# Fitting a minibinder to a putative ATP/GTP-binding protein

The surface this minibinder covers is made mostly of loops, with small contributions from strands and a helix. It belongs to a putative ATP/GTP-binding protein from Actinomycetes.

Target sequence: MAQIAIEQMHLSAINIGIAPEPGPDSIGLVGMPVWMWAKNPNAHTVGPITESASAGGITVTATATVLDITWDMGDGTEVVCNTAGTPYKPEFGRKDSPDCGHTYRKSSAGQTDDAYTVTATSSWVITWSGAGQTGTIRLDGLNRSTQIRIGEAQVLVN

Starting binder sequence: GKKVAEKIVEELKELKKELLEAFEKSPDIEEVLNKYEKEIEDLYLDAYMAYNYGGDVVSKKTAKELYENAEELVNIYLDYAELLKKLKQ

The binder's second helix lies across target Ile27, Leu29, Met32 and Arg94 and reaches Val155 and Leu156 in the target's tail, while the binder's N-terminus sits by target Pro90 and Glu91. Every structure here, like every gain, loss or tie in binding, is computed rather than measured. Each mutant is built on and compared with the incumbent, the best design so far, and all substitutions are in the binder.

## 1. p.Tyr44Phe

What does p.Tyr44Phe do in helix 2? Predicted binding is about the same, so the starting design stays. Binder Tyr44 rests on target Val155, whereas phenylalanine only grazes Leu156. Binder Asn52 and Tyr77 also lose their packing on target Ile27 and Leu156, respectively, at no apparent cost.

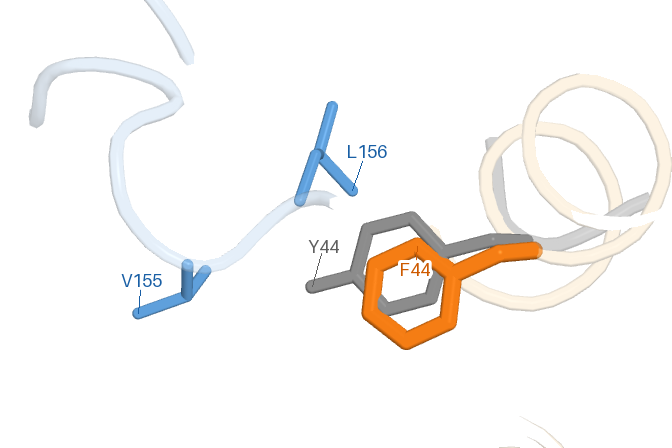
The p.Tyr44Phe site, with the old side chain gray, the new one orange, and target Val155 and Leu156 blue. The close-ups each come from a single predicted structure, whose polar contacts are dashed; only those that persist from model to model count as bonds in the text.

## 2. p.Val4Asp/p.Asn52Met

How does p.Val4Asp/p.Asn52Met, in helices 1 and 2, fare? It is predicted to bind worse and is dropped. In the incumbent, Val4 packs against target Pro90 and Glu91, and Asn52 hydrogen-bonds to the backbone of target Glu21 and Ile27. The mutant cannot be placed reliably, so its contacts are unknown. Either an acid near Glu91 or the missing amide could be responsible.

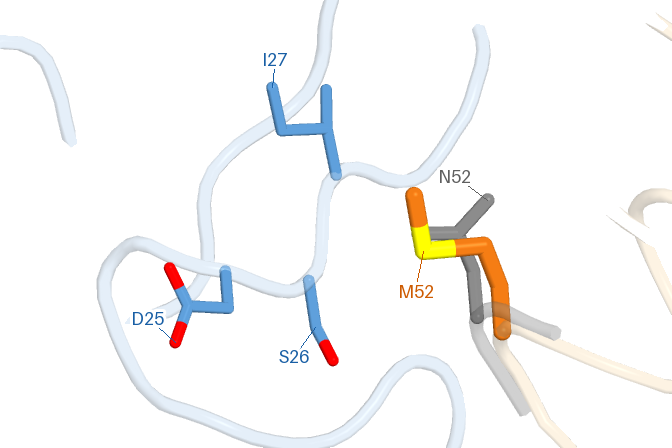
The p.Asn52Met substitution with target Asp25, Ser26 and Ile27.

## 3. p.Lys2Asn

What follows from p.Lys2Asn in the N-terminal loop? Predicted binding is much stronger, and this mutant becomes the incumbent. Lysine has no lasting contact, but asparagine lies against target Pro90 and hydrogen-bonds to Glu91, which loses its bond to binder Gly1. Binder Ala50 and Val58 also meet Pro90, suggesting that a compact residue lets the binder close around the proline.

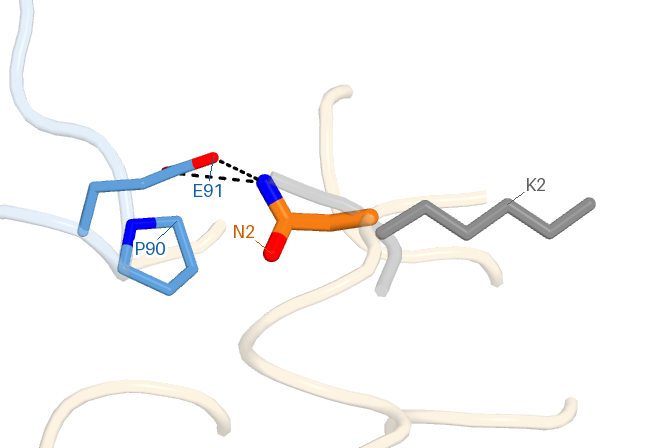
The p.Lys2Asn substitution with target Pro90 and Glu91.

## 4. p.Tyr48Phe/p.Asn52Leu

How does helix 2 respond to p.Tyr48Phe/p.Asn52Leu? The mutant is predicted to bind far worse. Binder Tyr48 hydrogen-bonds to the backbone of target Ile27 and Gly28, while phenylalanine keeps only the packing on Leu29. Binder Leu52 retains target Glu21 and Ser26 but loses asparagine's packing and hydrogen bond with Ile27. Exposed loop backbone probably favors polar partners, though neither substitution is tested alone.

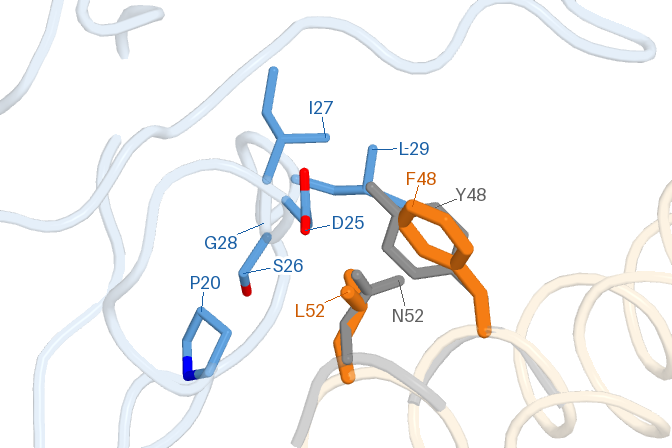
The p.Tyr48Phe/p.Asn52Leu pair with target Pro20 and Asp25 through Leu29.

## 5. p.Asp42Glu

Does lengthening an acid in helix 2, with p.Asp42Glu, matter? Predicted binding hardly moves, and Asp42 stays. Both acids form a salt bridge with target Arg94, whose flexible side chain presumably accommodates either length.

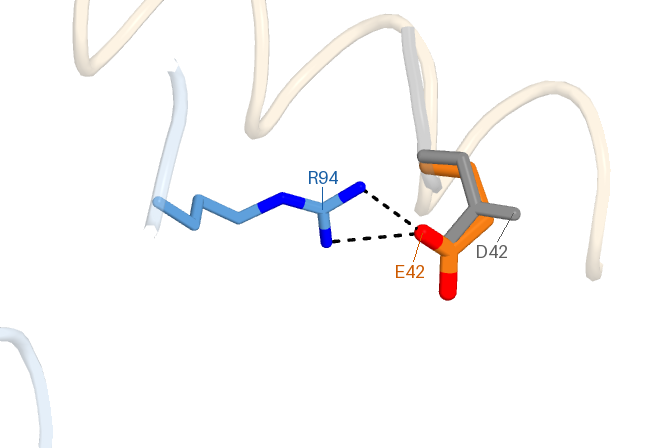
The p.Asp42Glu substitution with target Arg94.

## 6. p.Asn2Asp

What happens when p.Asn2Asp puts a charge in the N-terminal loop? The prediction is a tie, so Asn2 remains. Aspartate still touches target Pro90 but loses the hydrogen bond to Glu91, which suggests that this bond is dispensable. Binder Ile40 and Met49 also release target Leu156 and Met32, respectively.

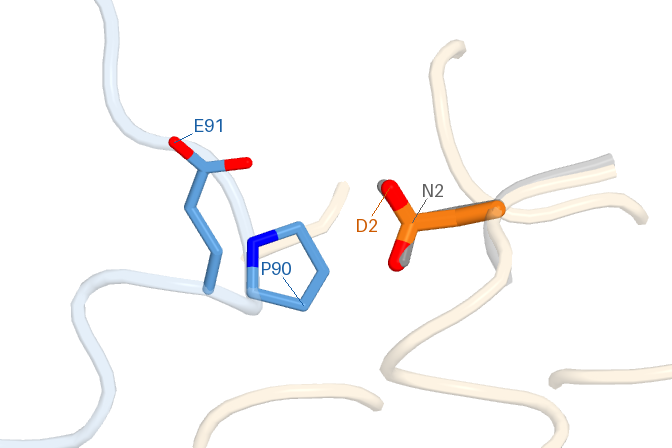
The p.Asn2Asp substitution with target Pro90 and Glu91.

## 7. p.Ile40Val/p.Glu41Lys

What is the effect of p.Ile40Val/p.Glu41Lys in helix 2? The mutant is predicted to bind about as well and is not kept. Valine gives up most of isoleucine's contact with target Leu156. Lysine keeps glutamate's packing there, adds a hydrogen bond to that residue's backbone and reaches target Val157, as does binder Leu45. The gains and losses may cancel.

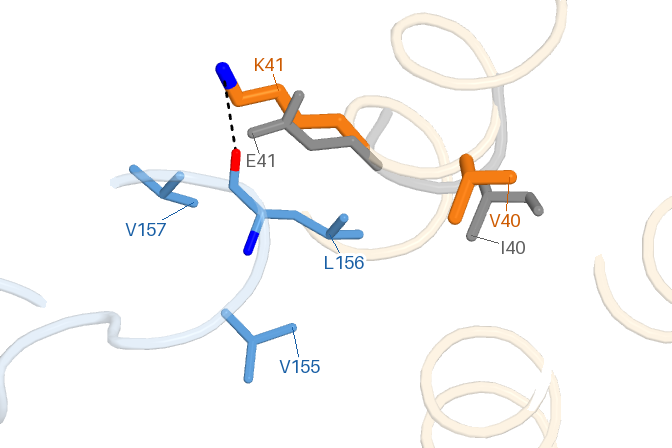
The p.Ile40Val/p.Glu41Lys pair with target Val155, Leu156 and Val157.

## 8. p.Asn2Tyr

How does p.Asn2Tyr, which adds a ring to the N-terminal loop, compare? Predicted binding is much weaker. Tyrosine keeps neither of asparagine's target partners, Pro90 and Glu91. Binder Ala50 and Val58 leave Pro90, and binder Gly1 bonds to Glu91 again. This repeats the lysine pattern, so long or bulky side chains seem to fit poorly here.

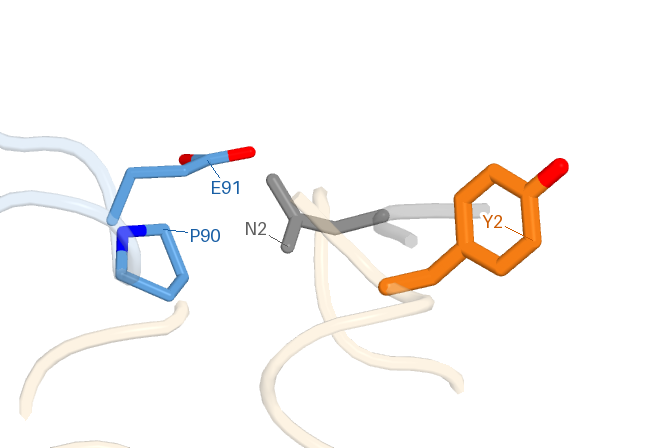
The p.Asn2Tyr substitution with target Pro90 and Glu91.

## 9. p.Ala50Phe/p.Ala81Ser

What comes of p.Ala50Phe/p.Ala81Ser in helices 2 and 3? This mutant is predicted to bind far worse. The incumbent's Ala50 sits against target Pro90, while its Ala81 only brushes target Asn158. Crowding of the proline by phenylalanine is plausible, but the mutant has no trustworthy modelled placement, and serine may contribute.

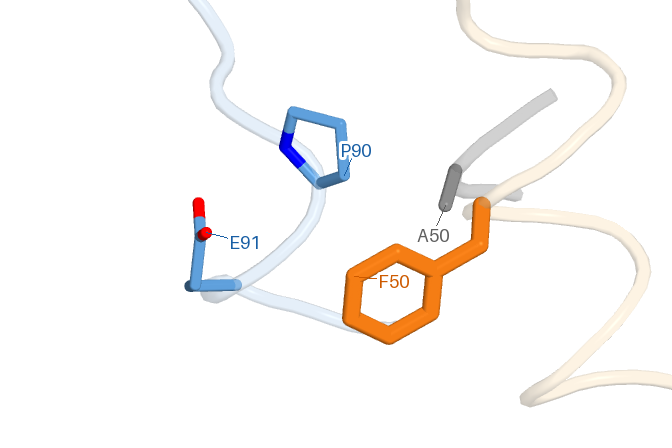
The p.Ala50Phe substitution with target Pro90 and Glu91.

## 10. p.Tyr53Ala/p.Ala63Lys

What does p.Tyr53Ala/p.Ala63Lys do, in the loop after helix 2 and in helix 3? The mutant is predicted to bind far better, and both substitutions carry forward. Binder Tyr53 contacts target Ala19, Pro20, Pro33 and Tyr88, whereas alanine sits on Tyr88 and Pro90. Binder Lys63 forms a salt bridge with target Glu21, where Ala63 has no stable partner.

Elsewhere, binder Leu33 and Asn34 reach target Asn158, and binder Gly1 bonds to target Glu91. Binder Asn2 loses its contacts, and Tyr48 its hydrogen bond to target Ile27. Charge pairing, a reseating allowed by the smaller residue, or both could explain the gain.

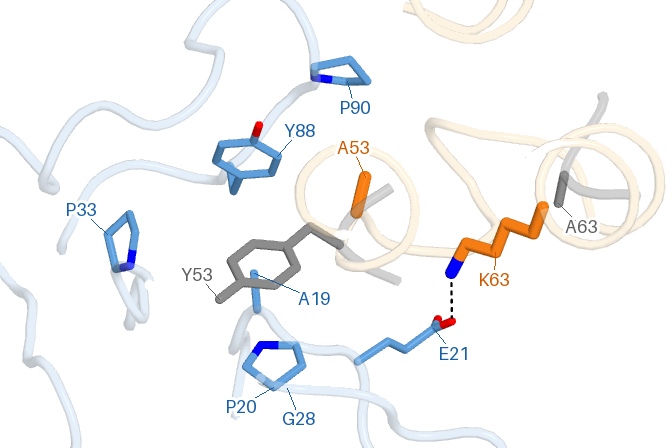
The p.Tyr53Ala/p.Ala63Lys pair with target residues including Glu21, Pro33, Tyr88 and Pro90.

## 11. p.Tyr51Leu

How does p.Tyr51Leu, late in helix 2, fare? Predicted binding is stronger, making this the incumbent. Tyrosine's hydrogen bond to the backbone of target Asp25 gives way to one from leucine's own backbone to target Ser26. Binder Asn2 regains target Pro90 and Glu91 as Gly1 lets go, binder Tyr44 gains target Ala153, and binder Tyr67 leaves target Ile27. Leucine's side chain may therefore help indirectly, through how the helix settles.

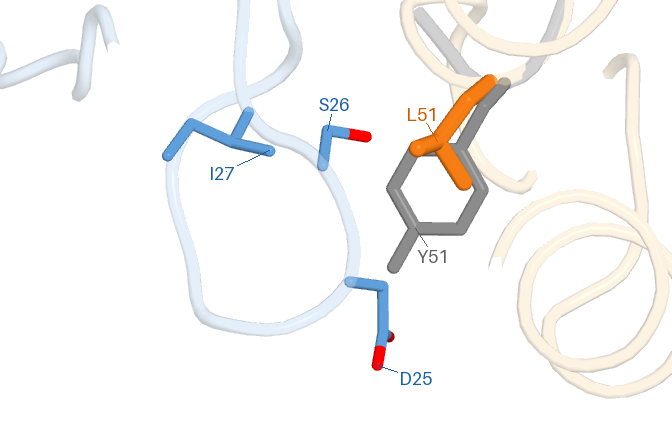
The p.Tyr51Leu substitution with target Asp25, Ser26 and Ile27.

## 12. p.Leu45Val

What does p.Leu45Val change within helix 2? The mutant is predicted to bind worse and is set aside. Valine, like leucine, packs against target Met32 and Arg94. The backbone of binder Asp42 gains a hydrogen bond to Arg94, while binder Asn75 loses one to target Gln154. A shorter, beta-branched side chain may fill the site less well.

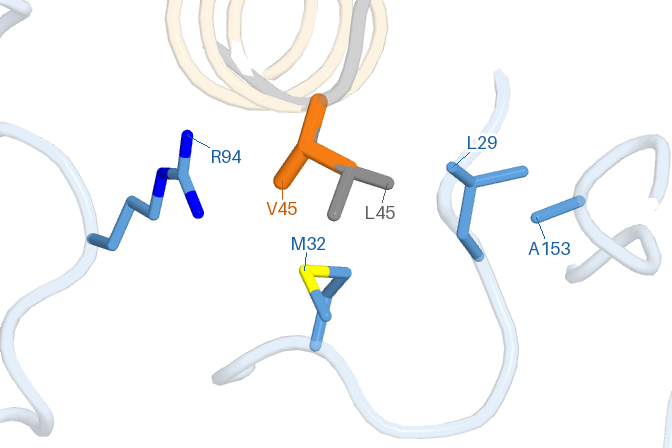
The p.Leu45Val substitution with target Leu29, Met32, Arg94 and Ala153.

## 13. p.Leu45Ile

And p.Leu45Ile, at the same position? Predicted binding is again weaker, so Leu45 stays. Isoleucine keeps target Met32 and Arg94, and binder Asp42 gains the same backbone bond, so the contacts do not explain the loss. Because isoleucine matches leucine in size, the likelier cause is the beta-branching it shares with valine, which alters shape and suits helices less.

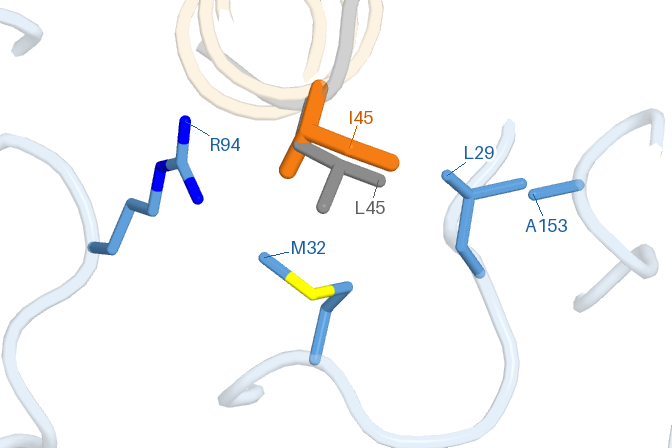
The p.Leu45Ile substitution with target Leu29, Met32, Arg94 and Ala153.

## 14. p.Ala81Leu

How does helix 3 take p.Ala81Leu? Predicted binding is essentially unchanged, and the incumbent stands. Either residue touches target Asn158. Binder Leu78 gains target Leu156 as binder Glu37 loses it, and binder Leu33 and Asn34 leave Asn158, so the added bulk seems merely to redistribute contacts.

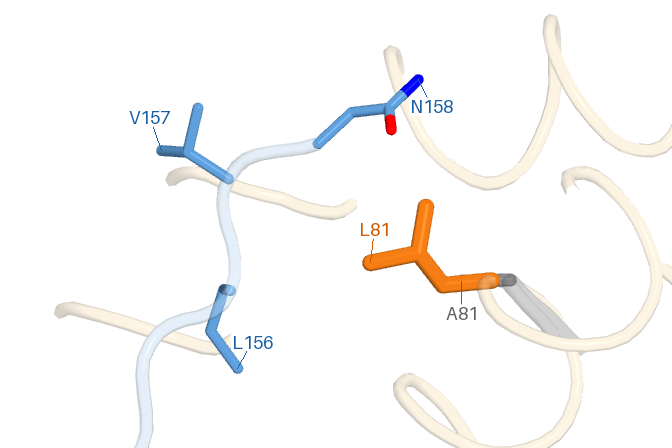
The p.Ala81Leu substitution with target Leu156, Val157 and Asn158.

## 15. p.Tyr48Ser/p.Val74Ile

What results from p.Tyr48Ser/p.Val74Ile in helices 2 and 3? The mutant is predicted to bind worse. Serine keeps target Leu29 but loses tyrosine's packing on Ile27, while isoleucine, like valine, meets target Gln154 and Leu156. Binder Asn2 loses its contacts and Tyr44 leaves target Ala153, although binder Gly1 and Glu41 pick up target Glu91 and Leu156, respectively. The missing ring is a plausible cause, but its effect is not isolated.

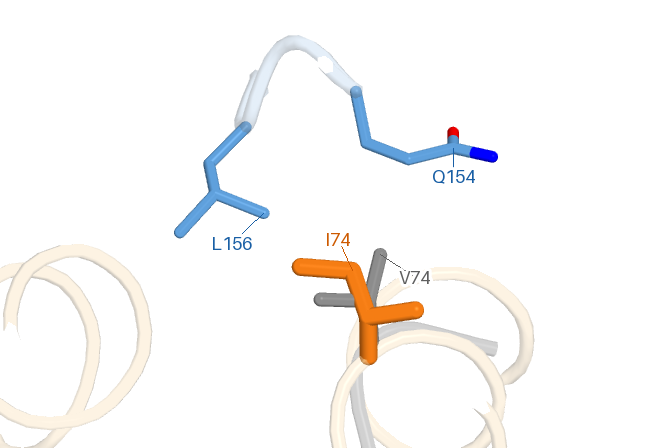
The p.Val74Ile substitution with target Gln154 and Leu156.

## What the target wants

The best design is mutant 11, which carries p.Lys2Asn/p.Tyr51Leu/p.Tyr53Ala/p.Ala63Lys and is predicted to bind far better than the start, with a confidently modelled interface.

Final binder sequence: GNKVAEKIVEELKELKKELLEAFEKSPDIEEVLNKYEKEIEDLYLDAYMALNAGGDVVSKKTKKELYENAEELVNIYLDYAELLKKLKQ

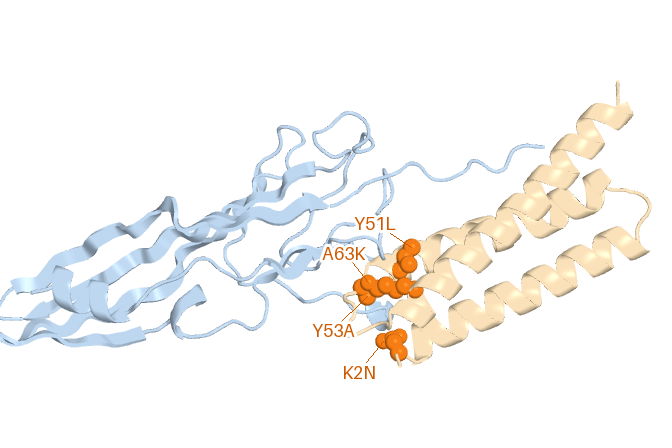
The whole final complex, with the target pale blue, the binder pale orange and side chains that differ from the start as orange spheres.

At the center, the predictions favor a binder with Leu45 and Met49 against target Met32 and Arg94, acids at 42 and 46 pairing with that arginine, and Tyr48 over target Ile27 and Leu29. Around target Pro90 they favor compact binder residues: asparagine or aspartate at 2, with Val4 and Ala50 retained. They also favor binder Leu51 beside Asn52, and Ala53 together with a Lys63 that reaches target Glu21. Contacts along the target's tail appear more forgiving.

The predictions argue against lysine or tyrosine at binder position 2 and beta-branching at 45. On evidence from paired substitutions only, they also discourage an acid at 4, bulk at 50, replacing Tyr48, and a hydrophobic residue at 52.